Client: The target is a thioredoxin family protein from Saccharopolyspora sp. HNM0983: MSAGRGPRKGAPVARIPEQLAERLGAARPGELTLLQLSSTFCAPCRHARVLLDDLARRTTGLRHVDVDLTHHPEWADALQVHSTPTTLVLDPAGAELLRVAGVPKRAALAEALRPHLPGAAAER

The starting minibinder is: DDPYERWDRALIRILQMDADAAMQSESPERTRRMIDAAERESIRLIRERAPDNLEKQRQLIRPIRREIRELRRELERVFRRRRRRR

In silico complex, binder last:
């Protein structure tokens, strides 16, 4: 009895709505995306935005995109977001590698990203 | 299942999420102002989503207003409880 072991690797955008994937656009080869999921009336979301923007600017192969779920509530359901901010880390194909609820801790997030970044020690 | 109604329910869940967070961390006055602003924004988004269909707008607005009333009631309950009776 062969277990119907889940889908093969490389089903990268299965969980990201197509419209959201189109809005993100293609990542560069090897580029990770910090997808910040915010809402209009989320007080801590500004702090997350500043932190993630800064981290992305300082890190080769990392970009930050902030999306307001109040304007796209159907995406909150599709992504199973239960609090804001929530940050998804997406690989270059758009597959979710990890997620962080709340304002991320910079050092912890940077450490979690390191195995996925090409040349993590080549920070410029 | 009606895509408009699914969308509306998802919006209501976001309203609940923001209100619950505000009740945990903000003053009653700030939370009330947030709920009022969220009601206005939700109605604006509904009109934008169904711009030529007043009947659909009314259909979607009704559950929003019902939820806003429930959130205001919960706000009063939460802050009444915080004043604690001894």
């Amino acid at each position: 009895m062969s277990a119907g072991r889940g889908p093969r690797k490389g089903a990268p955008v299965a969980r990201i709505p197509e419209q959201l994937a189109e809005r993100l656009g293609a990542a560069r080869p090897g580029e990770l995306t910090l997808l910040q999921l915010s809402s209009t009336f989320c007080a801590p979301c500004r702090h997350a935005r500043v932190l993630l923007d800064d981290l992305a600017r300082r890190t080769t192969g990392l970009r930050h995109v902030d999306v307001d779920l109040t304007h796209h509530p159907e995406w909150a359901d599709a992504l199973q977001v239960h609090s804001t901010p929530t940050t998804l880390v997406l690989d270059p194909a758009g597959a979710e590698l990890l997620r962080v609820a709340g304002v991320p801790k910079r050092a912890a997030l940077a450490e979690a990203l390191r195995p996925h970044l090409p040349g993590a020690a080549a920070e410029r | 299942d009606d895509p408009y109604e699914r969308w509306d329910r998802a919006l209501i869940r976001i309203l609940q999420m923001d209100a619950d967070a505000a009740m945990q961390s903000e003053s009653p006055e700030r939370t009330r102002r947030m709920i009022d602003a969220a009601e206005r924004e939700s109605i604006r988004l509904i009109r934008e989503r169904a711009p030529d269909n007043l009947e659909k707008q009314r259909q979607l607005i009704r559950p929003i207003r019902r939820e806003i009333r429930e959130l205001r009631r919960e706000l009063e309950r939460v802050f009444r409880r915080r004043r604690r009776r001894r």

Consultant: The structures, and whether each change strengthens, weakens or preserves binding, are computed rather than measured.

Client: How does tryptophan in place of the binder's Met17 affect recognition? The methionine rests against the target's His82 and Ser83.

Consultant: Predicted recognition improves greatly. Trp17 keeps both contacts, adds the target's Val81 and Thr84, and hydrogen-bonds to the His82 backbone. Its broad ring probably covers this loop better, with an NH donor that methionine lacks. This becomes the parent, the design that further changes build on.

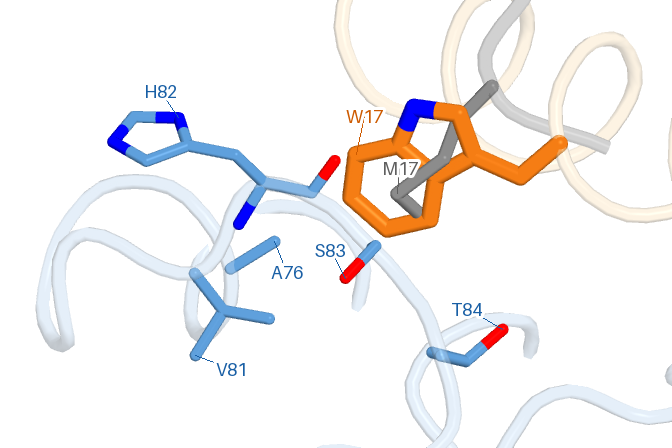
Tryptophan (orange, new) in place of Met17 (gray, old), beside target residues (blue) including Val81, His82, Ser83 and Thr84. Only one of the repeated predictions is pictured each time, with dashes for its possible hydrogen bonds; the text follows the consensus of the predictions, so the two can differ.

Client: Take methionine in place of Trp17, on that loop, with tryptophan in place of Ala38, which touches the target's Phe41. Tighter or looser than the parent?

Consultant: Far looser, by prediction. Met17 gives up Val81, Thr84 and the hydrogen bond, while Trp38 finds no partner beyond Phe41. Undoing the earlier gain could explain the loss by itself.

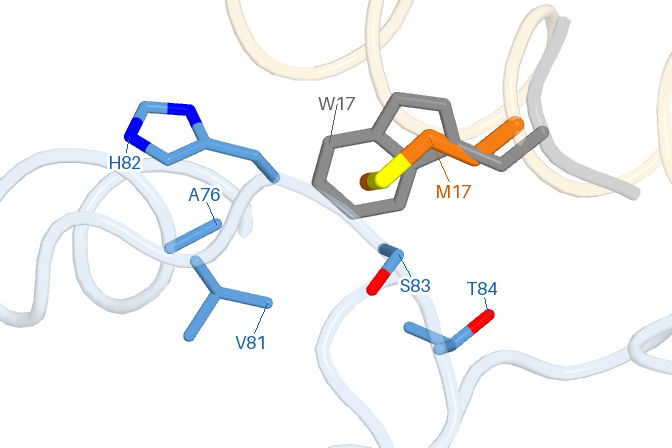
Methionine in place of Trp17, near the target's Val81 through Thr84.

Client: Does it hurt to put glutamine in place of Trp17 and isoleucine in place of Leu45? The leucine meets the target's Thr70 and His71.

Consultant: Yes, predicted binding suffers badly, and no reliable bound arrangement emerges. Glutamine can donate a hydrogen bond but lacks the ring's surface, and isoleucine suits a helix less well than leucine. Either could contribute.

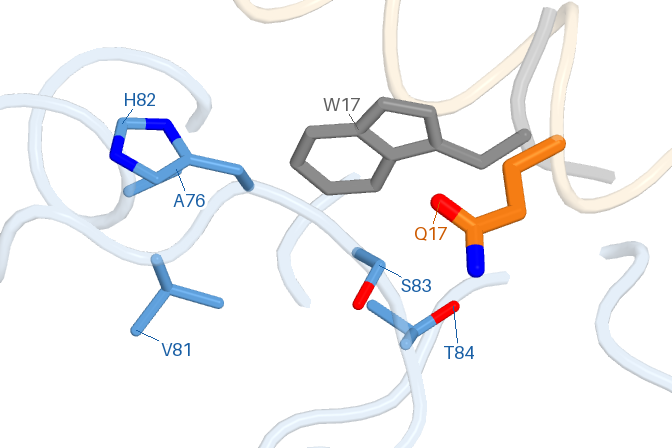
Glutamine in place of Trp17, with the target's Val81 through Thr84.

Client: What happens to recognition with leucine in place of Ala10 and tyrosine in place of Leu11? Both original residues lie against the target's Pro73.

Consultant: It is predicted to fall sharply, with the binder's placement uncertain. Two enlarged side chains may crowd the proline, which the first helix already fits closely.

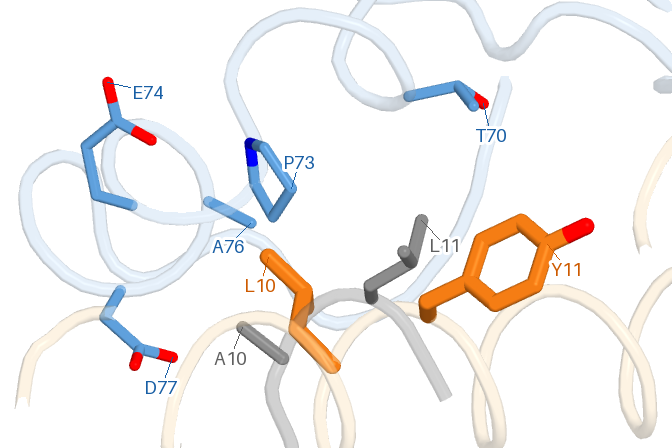
Leucine in place of Ala10 and tyrosine in place of Leu11, overlaid on the parent's pose near the target's Thr70, Pro73 and Asp77.

Client: Is binding tighter or looser with leucine in place of Ala21 and alanine in place of Leu45? Ala21 grazes the target's Pro44, and Leu45 spans its Thr70 and His71.

Consultant: Much looser in the model. Leu21 settles onto Pro44, but Ala45 reaches only His71. Contacts shift elsewhere too, with the binder's Ala37 and Glu41 leaving the target's Phe41. Shortening residue 45 may remove support for the second helix, though the changes aren't separated here.

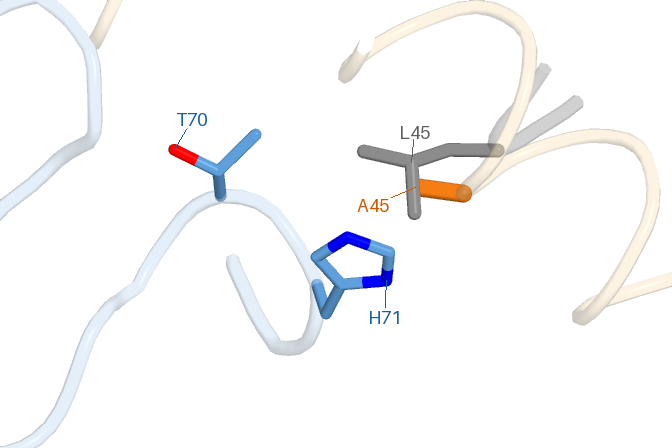
Alanine in place of Leu45, beside the target's Thr70 and His71.

Client: Before I order tryptophan in place of Leu11 with threonine in place of Ile14, do they hurt? Both positions touch the target's Pro73, and Ile14 also meets Leu69 and Thr70.

Consultant: Yes, severely, according to the prediction, which cannot place the binder with confidence. Tryptophan may be too bulky, while threonine puts a smaller, polar group on a largely nonpolar patch.

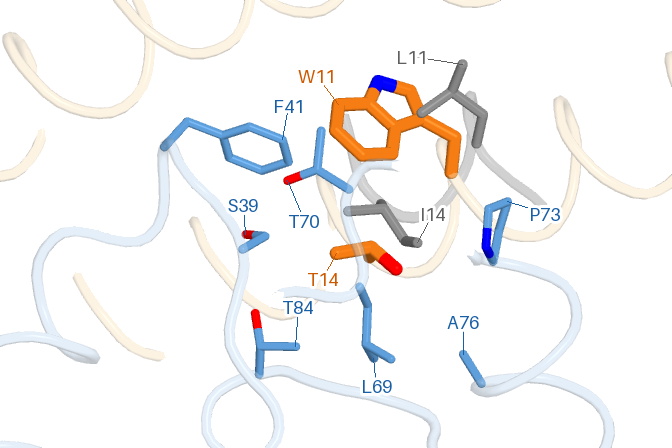
Threonine in place of Ile14 and tryptophan in place of Leu11, near the target's Leu69, Thr70 and Pro73.

Client: How is recognition affected by leucine in place of Ala21, near the target's Pro44, with glutamine in place of Glu41? That glutamate leans on the target's Phe41 and hydrogen-bonds to its His71.

Consultant: Predicted recognition is essentially the same, and the parent stays. Leu21 contacts Pro44, and Gln41 keeps Phe41 while moving its hydrogen bond to the target's Thr40. The binder's Leu45 loses His71, so gains and losses may cancel. Leu21 looks tolerable, which casts more suspicion on Ala45 in the earlier pairing.

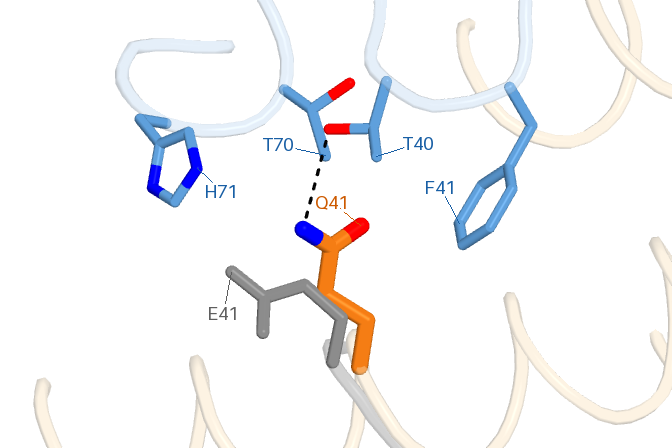
Glutamine in place of Glu41, among the target's Thr40, Phe41, Thr70 and His71.

Client: Ala37 also touches the target's Phe41. Does tryptophan in place of Ala37 tighten or loosen binding?

Consultant: It loosens predicted binding a great deal. Trp37 adds the target's Thr40, but the binder's Asp18 trades its hydrogen bond to the Phe41 backbone for one to Thr84. The bulky ring probably nudges the binder out of its fit.

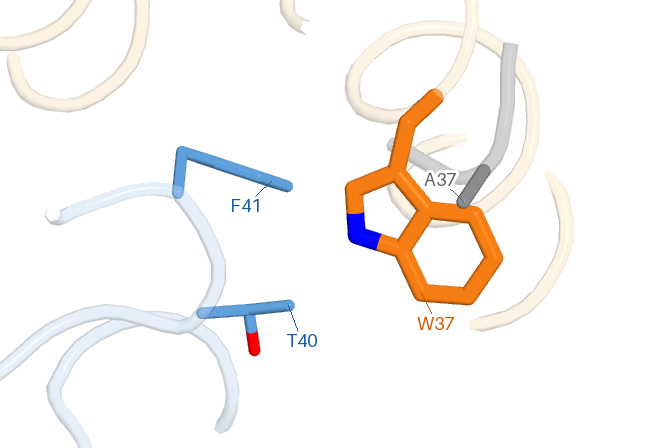
Tryptophan in place of Ala37, next to the target's Thr40 and Phe41.

Client: Is there harm in serine in place of Glu26 plus leucine in place of Ala38? Glu26, in a binder loop, brushes the target's Ala43, and Ala38 sits against its Phe41.

Consultant: Yes, modelled binding is weaker. Ser26 has no lasting target contact, and Leu38 still meets only Phe41. Extra bulk beside that ring may be unwelcome, but the loop change could also be responsible.

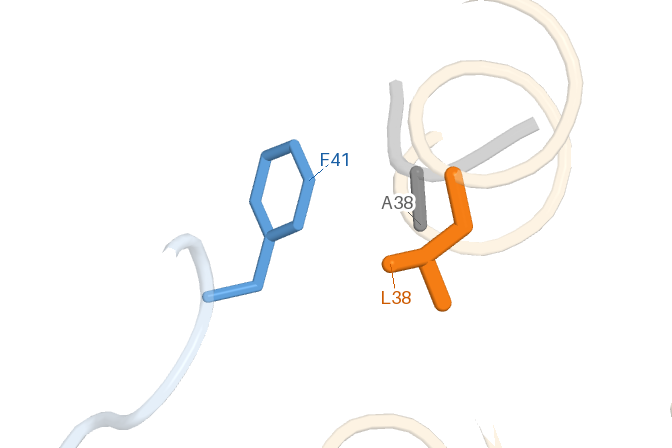
Leucine in place of Ala38, beside the target's Phe41.

Client: What does methionine in place of Trp7 do to recognition? The tryptophan covers the target's Pro73 and Glu74, hydrogen-bonding to the latter.

Consultant: Predicted recognition drops steeply. Met7 keeps only Pro73. The binder's Arg49 gains a salt bridge to Glu74, but its Asp18 loses the bond to the Phe41 backbone and its Leu45 leaves Thr70. Tryptophan's ring and NH probably anchor this end of the helix.

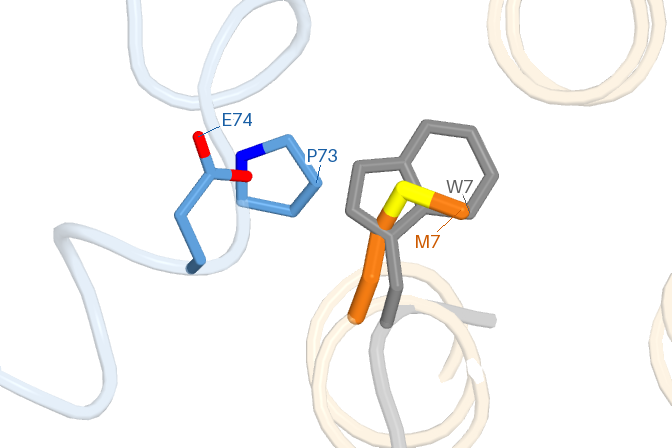
Methionine in place of Trp7, by the target's Pro73 and Glu74.

Client: Tighter or looser with phenylalanine in place of Arg13 and leucine in place of Ala21? Arg13 forms a salt bridge with the target's Asp77, and Ala21 skims its Pro44.

Consultant: Far looser, as computed, with no dependable picture of the complex. Since Leu21 is tolerated in another pairing, the likelier cause is depriving Asp77 of its positive partner.

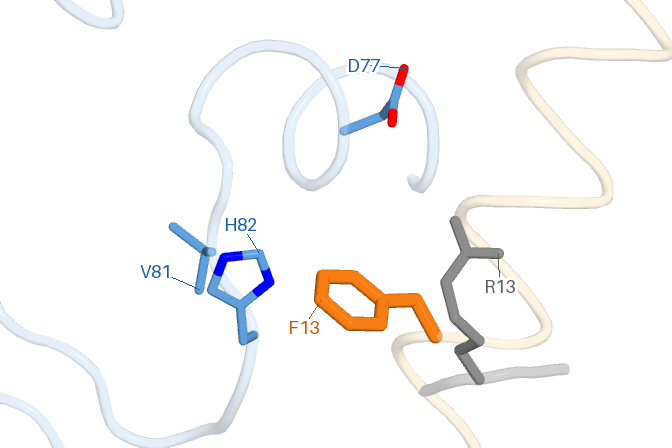
Phenylalanine in place of Arg13, near the target's Asp77, Val81 and His82.

Client: Would serine in place of Leu11 with tyrosine in place of Leu45 hurt? Leu11 touches the target's Pro73, and Leu45 its Thr70 and His71.

Consultant: Yes, predicted binding is much weaker, and how the binder sits is unclear. Serine offers the proline little nonpolar surface, and tyrosine may not fit leucine's space. I can't divide the blame.

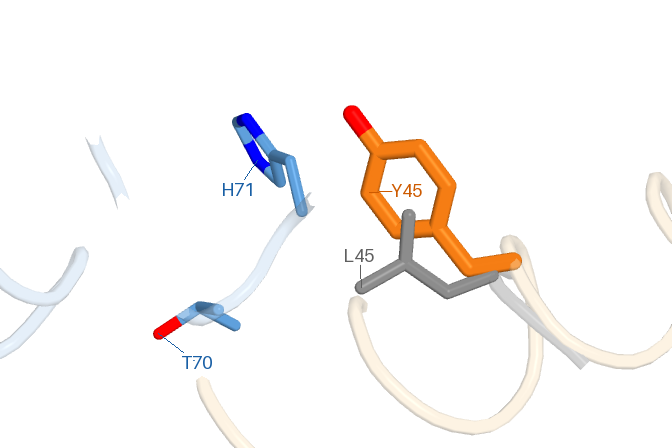
Tyrosine in place of Leu45, overlaid on the parent's pose beside the target's Thr70 and His71.

Client: How does recognition respond to leucine in place of Glu26 alone, given its faint contact with the target's Ala43?

Consultant: It suffers greatly in the prediction, which settles on no trustworthy arrangement. So slight a contact doesn't explain that. Perhaps glutamate helps shape the binder's own loop.

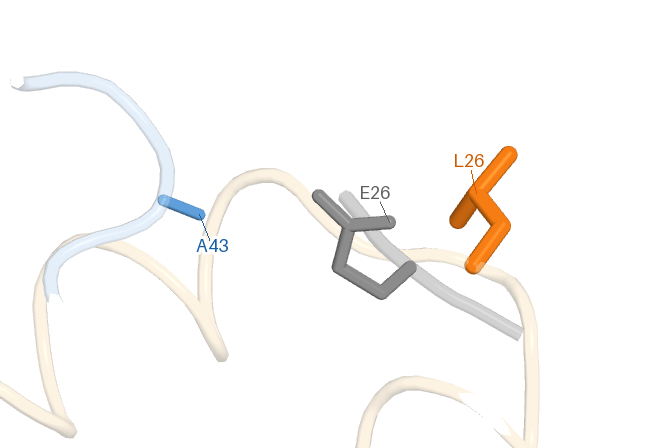
Leucine in place of Glu26, overlaid on the parent's pose near the target's Ala43.

Client: And phenylalanine in place of Leu11, against the target's Pro73: tighter or looser?

Consultant: Predicted binding is far looser. Phe11 only skims the target's Phe41, Thr70 and Pro73. The binder also loses Ala37's contact with Phe41 and the hydrogen bonds from Asp18 to the Phe41 backbone and from Glu41 to His71. With the tyrosine, tryptophan and serine variants, this suggests that leucine's size and shape matter here.

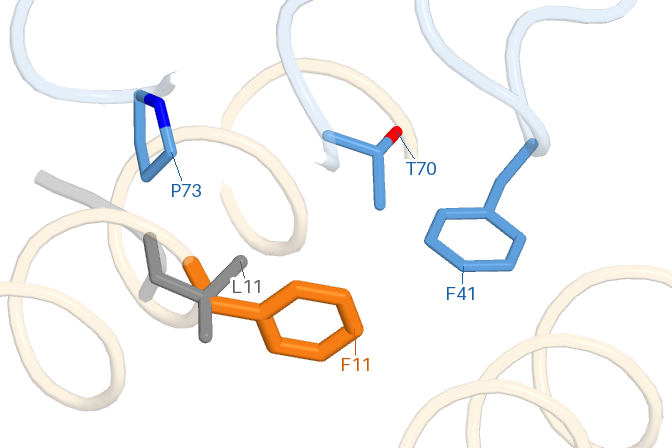
Phenylalanine in place of Leu11, with the target's Phe41, Thr70 and Pro73.

Client: Does it hurt to order lysine in place of Trp7 with aspartate in place of Trp17? Trp7 meets the target's Pro73 and Glu74, and Trp17 its Val81 through Thr84.

Consultant: Yes, expected binding falls a long way, and the binder's position is doubtful. Lysine could in principle pair with Glu74, but neither charged residue is likely to replace a broad aromatic surface.

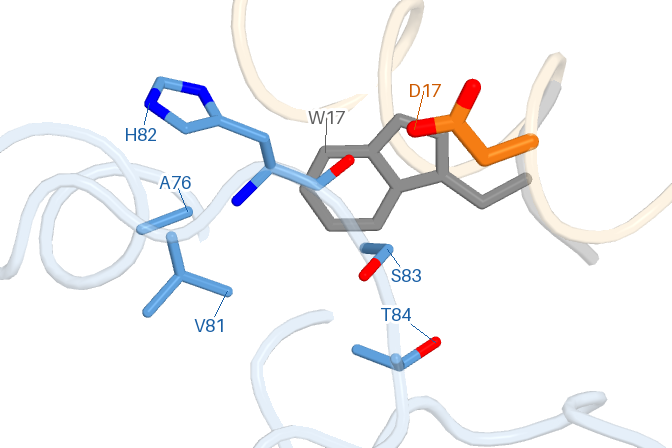
Aspartate in place of Trp17, overlaid on the parent's pose near the target's Val81 through Thr84.

Client: What is the effect on recognition of phenylalanine in place of Ala21 with leucine in place of Glu41? Ala21 just reaches the target's Pro44, while Glu41 touches its Phe41 and hydrogen-bonds to its His71.

Consultant: Predicted recognition improves. Phe21 lies across the target's Ala43 and Pro44, and Leu41 nestles against Thr40, Phe41 and His71. Added nonpolar contact probably outweighs the lost hydrogen bond, though neither change can be credited alone. Both join Trp17 in the new parent.

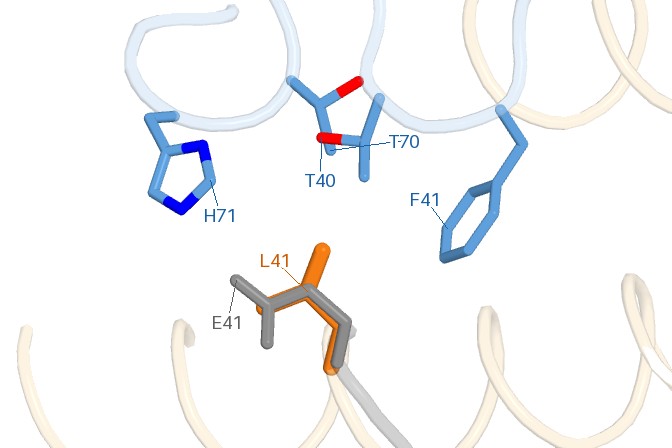
Leucine in place of Glu41, among the target's Thr40, Phe41, Thr70 and His71.

Client: Asp20 has no stable contact with the target. Is binding tighter or looser with methionine in place of Asp20?

Consultant: Looser, by prediction. Met20 finds no lasting partner either, and although the binder's Arg6 gains a salt bridge with the target's Asp77, the contacts don't account for the decline.

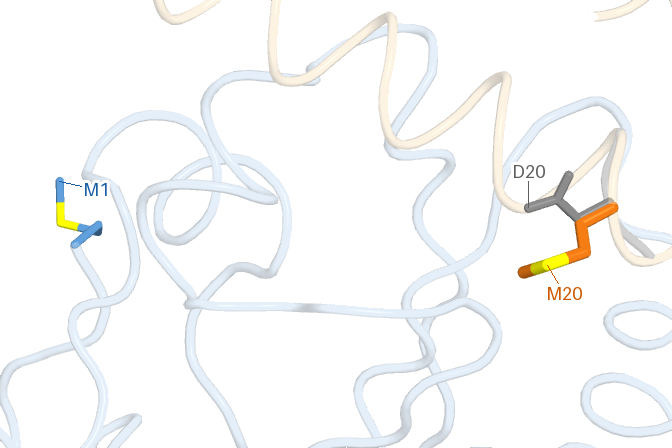
Methionine in place of Asp20, with the target's Met1.

Client: Before I order valine in place of Ala38, against the target's Phe41, does it hurt?

Consultant: Yes, predicted binding suffers heavily, with no convincing bound arrangement. The tryptophan and leucine variants also lose ground, albeit alongside other changes, so space here is probably tight. Valine also branches close to the backbone, which helices tend to dislike.

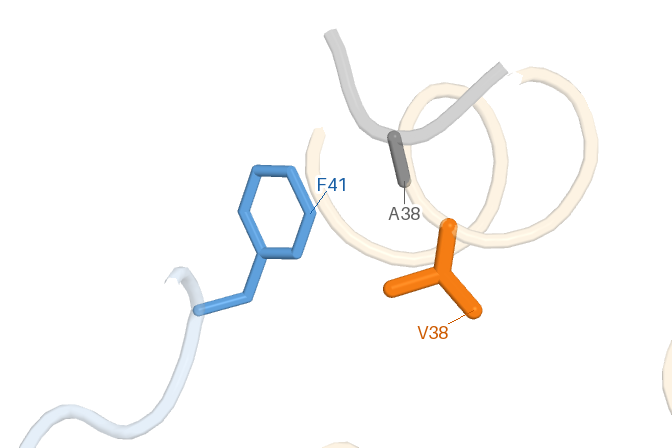
Valine in place of Ala38, beside the target's Phe41.

Client: Which design is best overall?

Consultant: The one carrying Trp17, Phe21 and Leu41. It has a confidently modelled interface and is predicted to bind far better than the start: DDPYERWDRALIRILQWDADFAMQSESPERTRRMIDAAERLSIRLIRERAPDNLEKQRQLIRPIRREIRELRRELERVFRRRRRRR

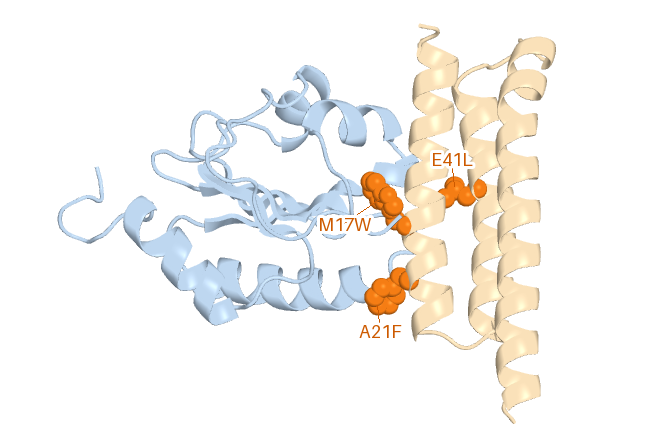
The final complex, with the target pale blue, the binder pale orange and the side chains that differ from the start as orange spheres.

Client: So what does this target want from a binder?

Consultant: The predictions favor closely fitted nonpolar surfaces with a few polar anchors. On the binder's first helix, they favor tryptophan at 7 for the target's Pro73 and Glu74, and at 17 for its Val81 through Thr84. Trp17's hydrogen bond is absent from the final model, so coverage may matter more there. Ala10, Leu11 and Ile14 fit around the target's Pro73, Arg13 pairs with its Asp77, and Asp18 hydrogen-bonds to its Ser39 and Phe41 backbone.

On the second helix, Met34 and small alanines at 37 and 38 accommodate the target's Phe41, while Leu45 covers its Thr70 and His71. Phenylalanine at binder position 21 and leucine at 41 are favored as a pair.

The predictions argue against replacing either tryptophan, putting an aromatic at 11, enlarging 37 or 38, and probably against losing Arg13's charge or altering Leu45. They also disfavor hydrophobic swaps at the binder's Asp20 and Glu26, even though those residues hardly meet the target.